Mutating a minibinder against a Clostridium aminotransferase

The target is a putative N-acetyl-LL-diaminopimelate aminotransferase from Clostridium sp.: MHQYNVSCAPSIGQYGALAGLKDSLYHCKLIKEQFEIRKEYVYQRLKRMGLTVELPKGAFYIFPSINKFNLSSEEFCEKLLESKKVAIVPGSAFGVGGEGYIRISYCYSMESLKIALDGLEEFIKELSKR

The starting design is a 76-residue minibinder: MTEDEVLDEVERLLSQPTPDLARIRRYLRFAIRKLRRDGNDTGRLEPLYEIIDAAASSNPDDEVISRLRAVVARLQ

Computed backbone of the complex, before any changes:
């Protein structure tokens, strides 16, 4: 089973009328907190793998460097997909300055993130064996 | 035992001068198992366990500990 093309959809919160404006604000805050927790998890996992990574100020994405493996971001992501069935977007897809990075979305369940990160970690260990 | 009580205890343990993440990980695993057995919600504790486990498997510095305290605060 391939773990790619998992779409990130903002939570469709409980609909409220105009009288529910306060509830909409609370729901937005709750969704934001869920993404902050997932972001922290991904960050700590990437640090455990030894990757250079900055904690993102924006939502949804984190960009670890893969420069140390001497593969282009496209080669890295292609080999990762073939080897571990983990679909990650190469940073080159986002402009000139994106080469040397990969983009990881954390808009998935903790379970899905754990599976994908386990695959990435195994792949990185294989690359580091020489 | 409730999720809130477990979060309070983890916060207390993280506030010690030299937090023992491996011990906190063991406590969380125990607490999650007990809450599940009793039919109680563990939805906030399960992601916390994964974060603590990831952090405990490295050599965490003061920045990591500070970030873990922030995670617990967000879950409360």
């Amino acid at each position: 089973m391939h773990q790619y093309n998992v779409s990130c959809a903002p939570s469709i919160g409980q609909y409220g009328a105009l009288a529910g404006l306060k509830d909409s604000l609370y729901h937005c805050k709750l969704i934001k907190e869920q993404f902050e927790i997932r972001k922290e998890y991904v960050y700590q996992r990437l640090k455990r793998m030894g990757l250079t990574v900055e904690l993102p100020k924006g939502a949804f994405y984190i960009f670890p460097s893969i420069n140390k493996f001497n593969l282009s971001s496209e080669e890295f992501c292609e080999k990762l997909l073939e080897s571990k069935k983990v679909a990650i977007v190469p940073g080159s897809a986002f402009g000139v300055g994106g080469e040397g990075y990969i983009r990881i979305s954390y808009c998935y369940s903790m379970e899905s993130l754990k599976i994908a990160l386990d695959g990435l970690e195994e792949f990185i260990k294989e690359l580091s064996k020489r | 035992m409730t999720e809130d009580e477990v979060l309070d205890e983890v916060e207390r343990l993280l506030s010690q001068p030299t937090p023992d993440l491996a011990r906190i990980r063991r406590y969380l695993r125990f607490a999650i198992r007990k809450l599940r057995r009793d039919g109680n919600d563990t939805g906030r504790l399960e992601p916390l366990y994964e974060i603590i486990d990831a952090a405990a498997s490295s050599n965490p510095d003061d920045e990591v500990i500070s970030r873990l305290r922030a995670v617990v605060a967000r879950l409360q």

The site is largely helical, with the target's Ile37, Tyr41 and Met110 offering nonpolar surface among the polar Glu33, Glu36, Glu40, Gln44, Arg45 and Arg48. The binder meets it with helix 3, including positions 47 to 58, and helix 4, including positions 64 to 75. All structures and binding outcomes here are computed predictions, not measurements. Each trial mutates the best design so far, called the reference, and is judged against it.

1. How would you characterise the effect of D53Q/A55S on binding? Unfavourable: predicted binding suffers, and the starting design remains the reference. The binder's Asp53 and Ala55, on helix 3, only graze the target's Arg48 and Gln44, respectively. The variant cannot be placed reliably on the target, so its contacts offer no explanation.

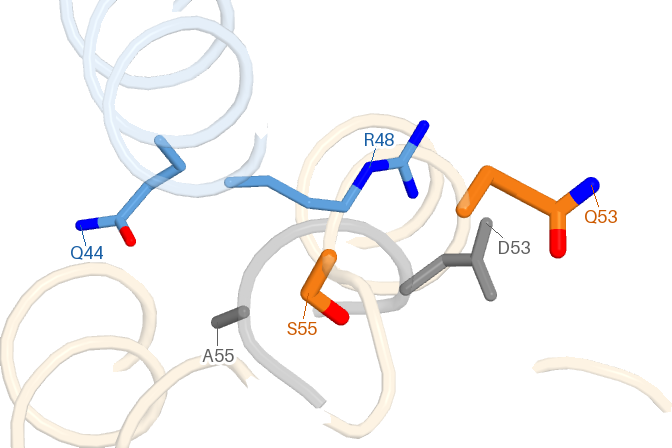
D53Q/A55S laid onto the earlier pose near target Gln44 and Arg48, with old side chains in gray, new ones in orange and target residues in blue. Here and below, any dashes link polar atoms that lie close in one sampled model; the text goes by what most predictions agree on, which may be fewer bonds.

2. Claim: the V64E/R74L variant binds better than the reference. Agree or disagree? Agree, it is predicted to bind far better and becomes the reference. On binder helix 4, Val64 hardly reaches target Gln44, whereas Glu64 hydrogen-bonds to it and forms a salt bridge with target Lys47. Binder Leu74 gives up arginine's salt bridge to target Glu33 and contact with Glu36, and rests against Glu33 and Ile37. Either the new polar bonds or a more hydrophobic neighbour for Ile37 could account for the gain.

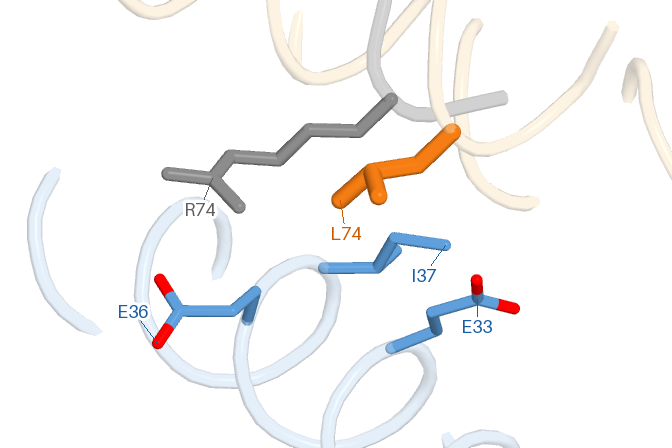
R74L beside target Glu33, Glu36 and Ile37.

3. Briefly: R67L/V71K and binding? The pair greatly impairs predicted binding and is dropped. In the reference, binder Arg67 on helix 4 forms a salt bridge with target Glu40 and lies against the target's Tyr43 and Leu55, while binder Val71 also touches Glu40. No dependable pose emerges for the variant. Losing arginine's charge and reach is a plausible cause, though the lysine may also contribute.

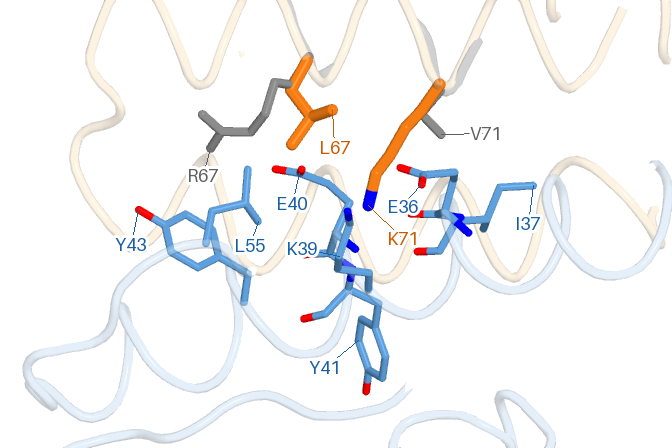
R67L/V71K laid onto the earlier pose, with target Ile37, Glu40, Tyr43 and Leu55 among the residues drawn.

4. Should I expect L74A to leave binding intact, or change it? Expect a change, much for the worse, so Leu74 stays. Binder Ala74 still touches the target's Glu33 and Ile37, just as leucine does. The partners are the same, but a lone methyl group presumably covers too little of their surface.

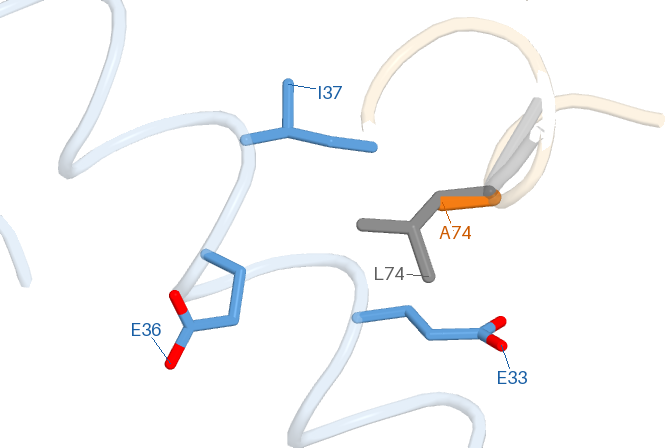
L74A beside target Glu33, Glu36 and Ile37.

5. If we make I51L, do we lose affinity? Yes, predicted affinity falls sharply, and Ile51 is kept. This binder residue on helix 3 contacts target Ile37, Glu40 and Tyr41, and leucine retains only the last two. The binder's Val71 also loses target Glu40 and its Leu74 loses Ile37, although its Ala54 and Ser58 gain contacts. Since the two side chains are equal in size, the position of the branch probably matters.

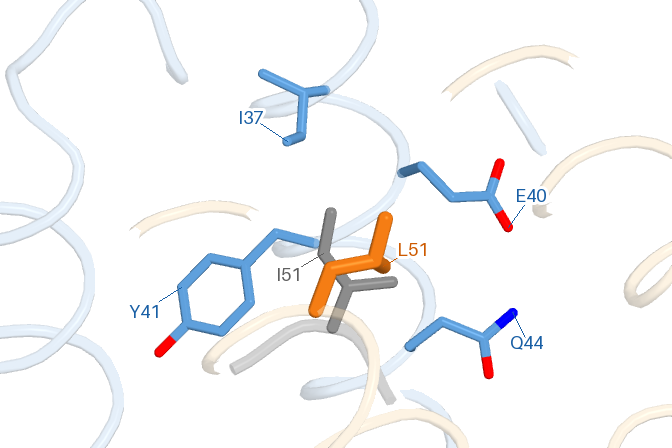
I51L among target Ile37, Glu40, Tyr41 and Gln44.

6. What is the effect of A54P/E64Y on binding? Very unfavourable in the prediction, so the reference stands. Binder Ala54 nestles against target Gln44 and Arg45, while Pro54 meets Arg48 instead. Binder Tyr64 leans on target Gln44 without glutamate's hydrogen bond or its salt bridge to target Lys47. Proline may distort helix 3, which would fit the contacts lost by binder Ile51, Ala55 and Ser57, but neither mutation is tested alone.

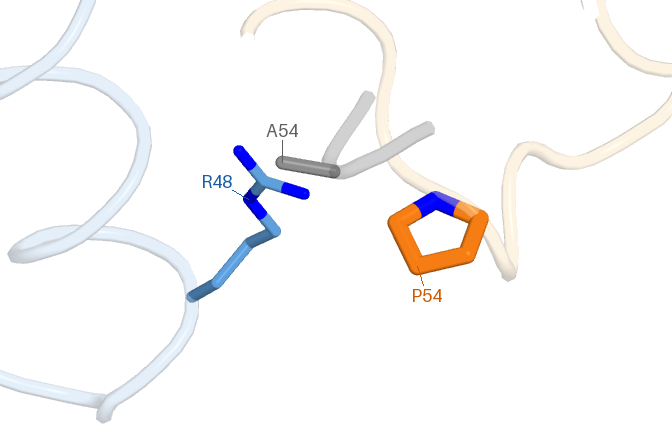
A54P near target Arg48, with the old binder laid onto the new pose.

7. Claim: S57A/E64A/A73Q makes a better binder than the reference. Agree or disagree? Disagree; predicted binding is about equal, and the mutations are not adopted. Binder Ala57 touches target Arg48 as serine does, and binder position 73 has no lasting contact either way. Binder Ala64 loses the bonds to target Gln44 and Lys47 at little apparent cost, hinting that R74L supplies much of the gain in trial 2.

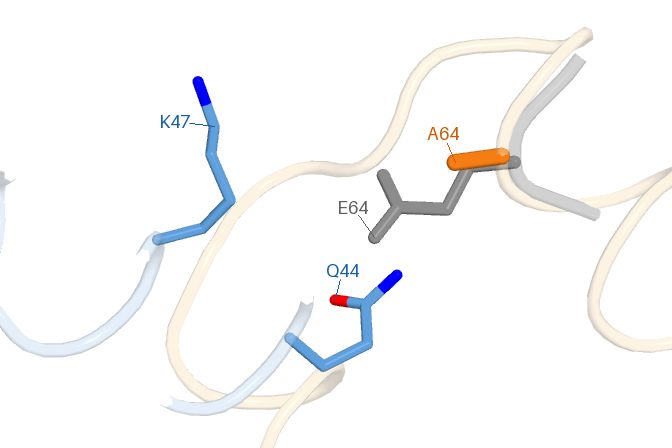
E64A beside target Gln44 and Lys47.

8. In short: A54L/L75R and binding? Modelled binding is badly impaired, and the reference holds. Binder Leu54 reaches target Tyr41, Arg45 and Arg48 but leaves Gln44. Binder Arg75 abandons leucine's contact with target Ile37 and only brushes the target's Lys29 and Glu33. The binder shifts, gaining salt bridges elsewhere but breaking the one from its Asp53 to target Arg48. Crowding at 54, lost hydrophobic contact at 75, or both may be responsible.

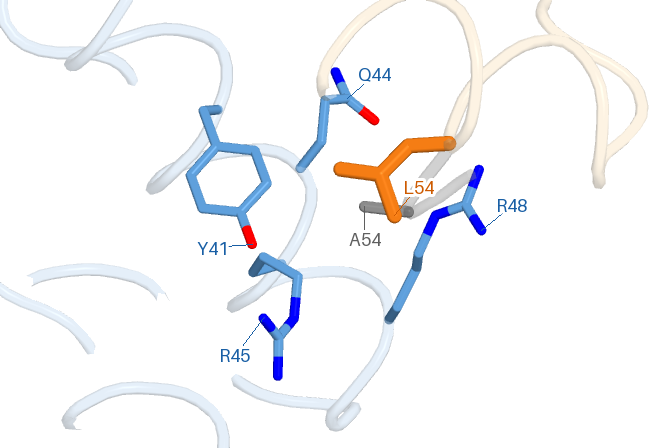
A54L among target Tyr41, Gln44, Arg45 and Arg48.

9. Should I expect S58N to preserve binding, or change it? Expect a change for the better, and this variant becomes the reference. Binder Ser58 on helix 3 has no stable partner on the target. Asn58 hydrogen-bonds to the backbone of target Gln44 and Arg48 and to the Gln44 side chain, and lies against target Lys47 and Arg48. Its longer reach and an amide that both donates and accepts hydrogen bonds likely explain the gain.

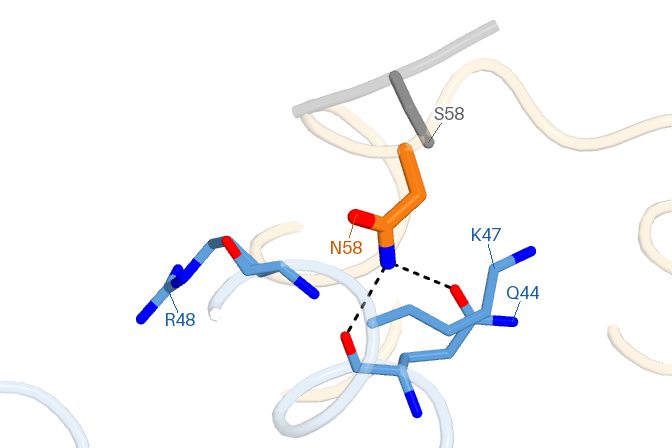
S58N beside target Gln44, Lys47 and Arg48.

10. If we make L68T/L75M, do we lose affinity? Yes, computed affinity drops steeply, so both helix 4 leucines stay. Binder Thr68 loses leucine's faint contact with target Glu40. Binder Met75 still meets target Ile37, but the neighbouring Leu74 no longer does. The original pair may help seat the helix against Ile37, though their separate roles are unresolved.

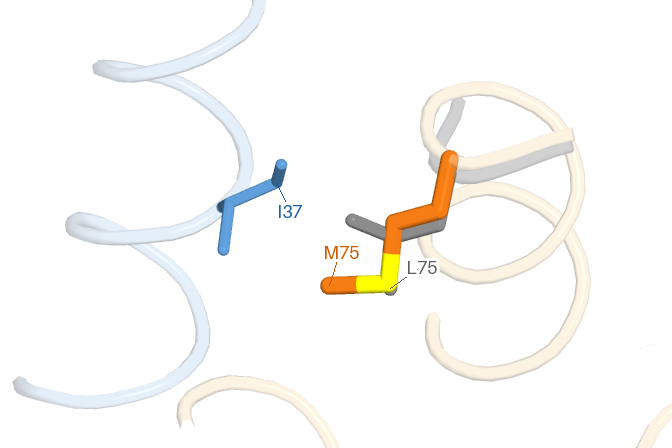
L75M beside target Ile37.

11. How would you characterise the effect of F30A/D38A/P47T? Favourable: predicted binding improves, and all three mutations enter the reference. Binder positions 30 and 38, on helix 2, make no persistent target contact before or after. On helix 3, Thr47 touches target Met110 as proline does, while binder Val71 gains target Ile37. Replacing proline may let the helices settle differently, but the contacts do not single out any one mutation.

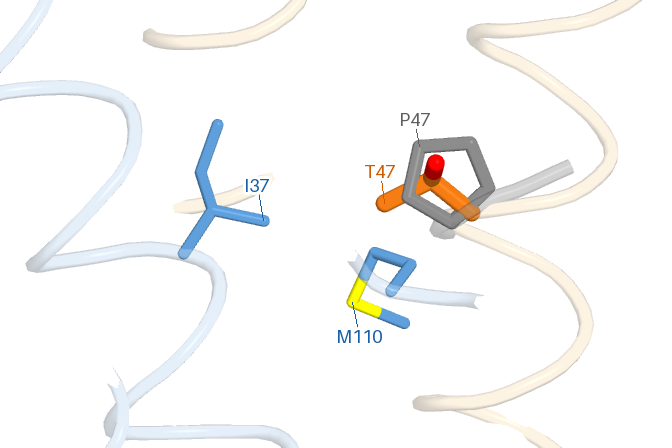
P47T near target Ile37 and Met110.

12. Claim: the I51M variant outperforms the reference. Agree or disagree? Disagree; it is predicted to bind far worse and is discarded. In this reference, binder Ile51 rests on target Tyr41, and methionine adds Glu40 and Gln44. Binder Glu50 gains polar bonds, but the binder's Ala54 and Ala55 lose target Arg45 and Gln44, respectively. Together with trial 5, this suggests that isoleucine's shape matters more than extra contacts.

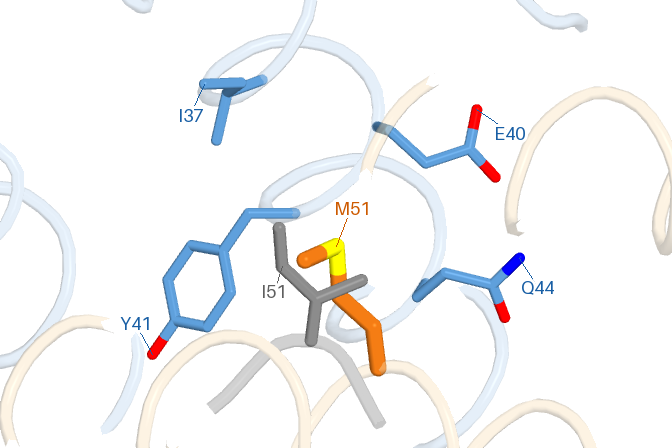
I51M among target Ile37, Glu40, Tyr41 and Gln44.

13. Briefly: E50V/L74Y and binding? No appreciable effect is predicted, and the reference is unchanged. On binder helix 3, Val50 keeps glutamate's contacts with target Tyr41 and Lys114, while binder Ile51 takes over the one with Met110. Binder Tyr74 retains target Glu33 and Ile37 and adds Glu36. In this pairing, the charge at 50 seems dispensable and a ring fits at 74.

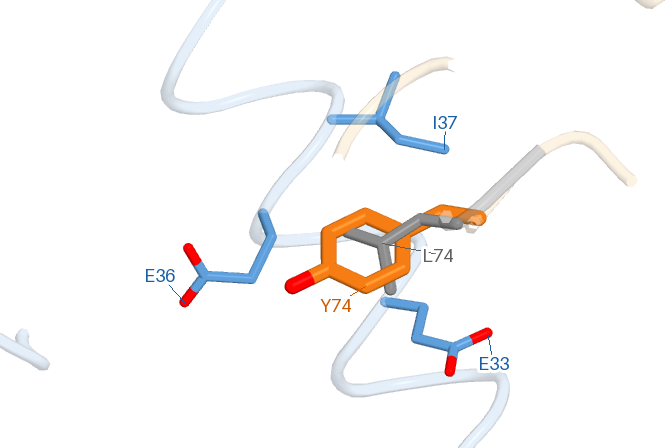
L74Y beside target Glu33, Glu36 and Ile37.

14. Should I expect E64D/L74M to leave binding intact, or alter it? Expect it to stay about intact, so the reference remains. Binder Asp64 keeps the salt bridge to target Lys47 and adds a hydrogen bond to Gln44, but sits near the like charge of target Glu40. Binder Met74 covers target Glu33, Glu36 and Ile37, again suggesting that several sizeable uncharged side chains can serve there.

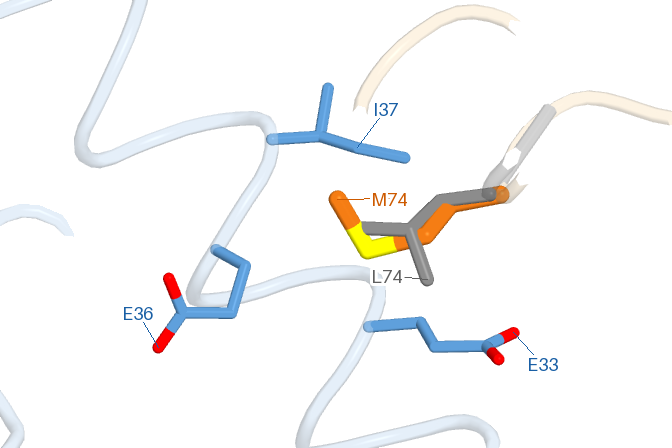
L74M beside target Glu33, Glu36 and Ile37.

15. If we make A22D/E64A/R69I, do we lose affinity? Yes, predicted affinity falls a long way, and the variant is set aside without a trustworthy pose. Binder Glu64 pairs with target Lys47 in the reference, while binder Ala22 on helix 2 and Arg69 on helix 4 have no regular target partners. Since E64A is tolerated in trial 7, the other mutations may disturb the binder itself, or Glu64 may matter more in this background.

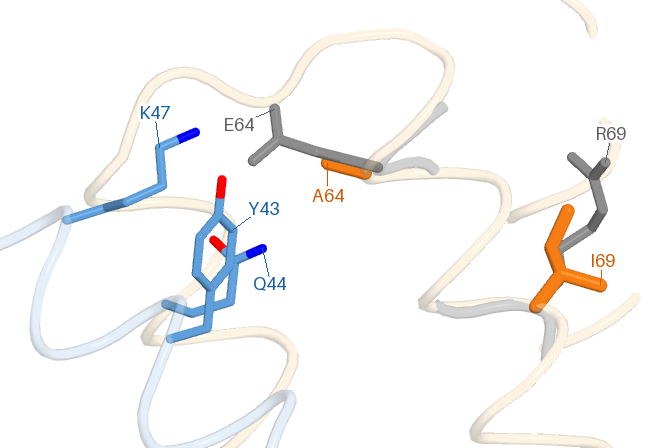
E64A/R69I laid onto the earlier pose, with target Tyr43, Gln44 and Lys47.

16. What effect does A55Y/E64H have on binding? A strongly unfavourable one is predicted, and neither mutation is kept. In the reference, binder Ala55 sits against target Gln44 and binder Glu64 pairs with target Lys47. Tyrosine may be too bulky, and histidine lacks the negative charge, but the variant's placement is too uncertain to confirm either idea.

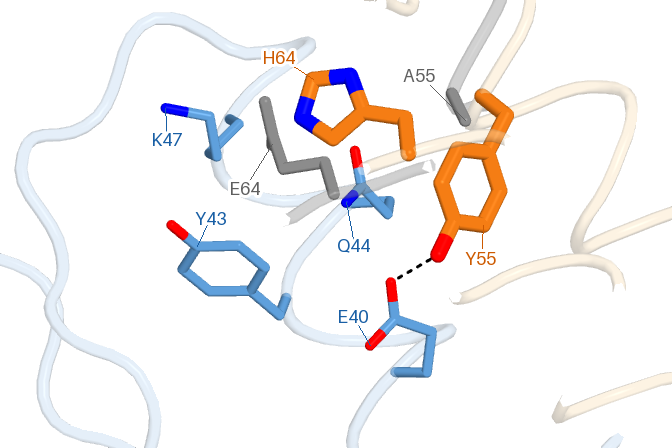
A55Y/E64H near target Glu40, Tyr43, Gln44 and Lys47.

17. Claim: T47L/A54E/V71L binds better than the reference. Agree or disagree? Disagree; modelled binding is far worse, and the reference stays. Binder Leu47 adds target Ile37 to its Met110 contact, and binder Leu71 trades target Glu40 for Glu36. Binder Glu54 leaves target Gln44 and forms a salt bridge with Arg48, while binder Asp53 loses its own. Binder Glu50 also parts from target Tyr41 and Lys114. Bulk at 54 is one suspect among three changes.

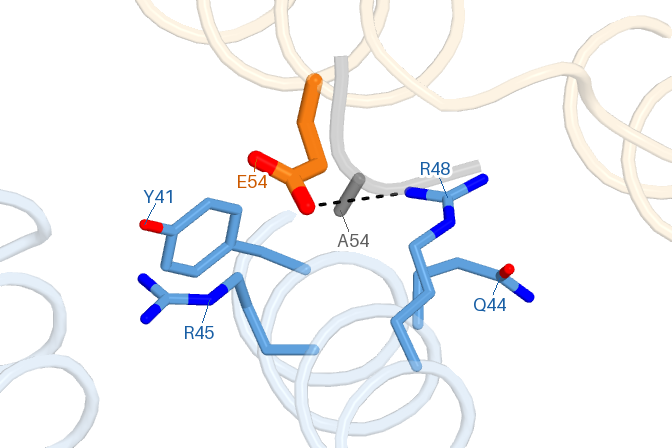
A54E among target Tyr41, Gln44, Arg45 and Arg48.

18. In short: A54L/L74F and binding? Predicted binding is severely impaired, and the pair is rejected. Binder Phe74 touches the same target residues as the tolerated tyrosine and methionine. Binder Leu54 adds target Tyr41 and Arg48, but the binder's Glu50, Asp53 and Ala55 lose their respective links to target Lys114, Arg48 and Gln44. Crowding at 54 is therefore the likelier cause, although it is not isolated.

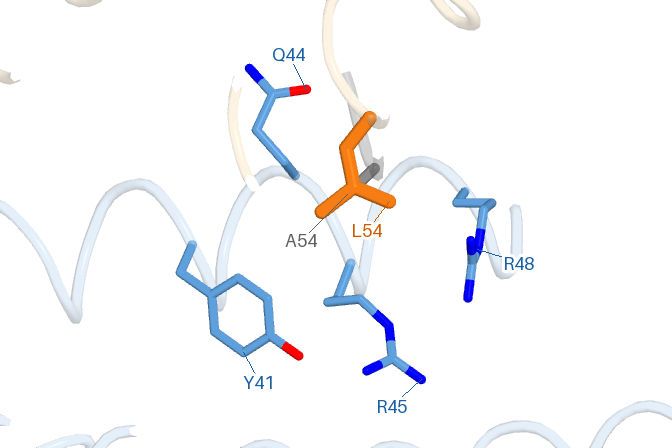
A54L beside target Tyr41, Gln44, Arg45 and Arg48.

The best design is the reference from trial 11, carrying F30A/D38A/P47T/S58N/V64E/R74L. Its interface is confidently modelled, and it is predicted to bind far better than the starting design: MTEDEVLDEVERLLSQPTPDLARIRRYLRAAIRKLRRAGNDTGRLETLYEIIDAAASNNPDDEEISRLRAVVALLQ

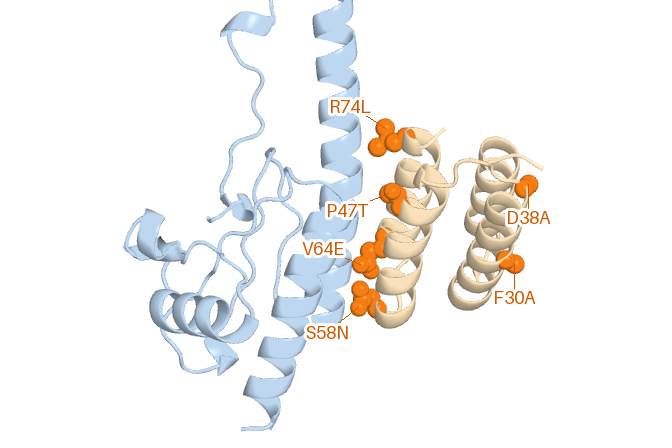
The final complex, with the target in pale blue, the binder in pale orange and side chains that differ from the start as orange spheres.

On binder helix 4, the predictions favour hydrophobic cover for target Ile37, supplied by Val71, Leu74 and Leu75. Position 74 appears to need a substantial uncharged side chain: alanine is costly, while methionine and tyrosine are tolerated alongside other mutations. Binder Arg67, paired with target Glu40, seems worth keeping, though it is never changed alone. Evidence for the salt bridge from binder Glu64 to target Lys47 is mixed.

On binder helix 3, the predictions favour isoleucine at 51 against target Tyr41, alanines at 54 and 55 beside target Gln44, and asparagine at 58 to hydrogen-bond with the target backbone. Binder Thr47 against target Met110 and Asp53 against target Arg48 complete this face, while positions 50 and 57 look more forgiving. The predictions argue against leucine or methionine at 51 and, from combined mutations only, against proline or larger residues at 54, bulk at 55 and positive charge at 71 or 75.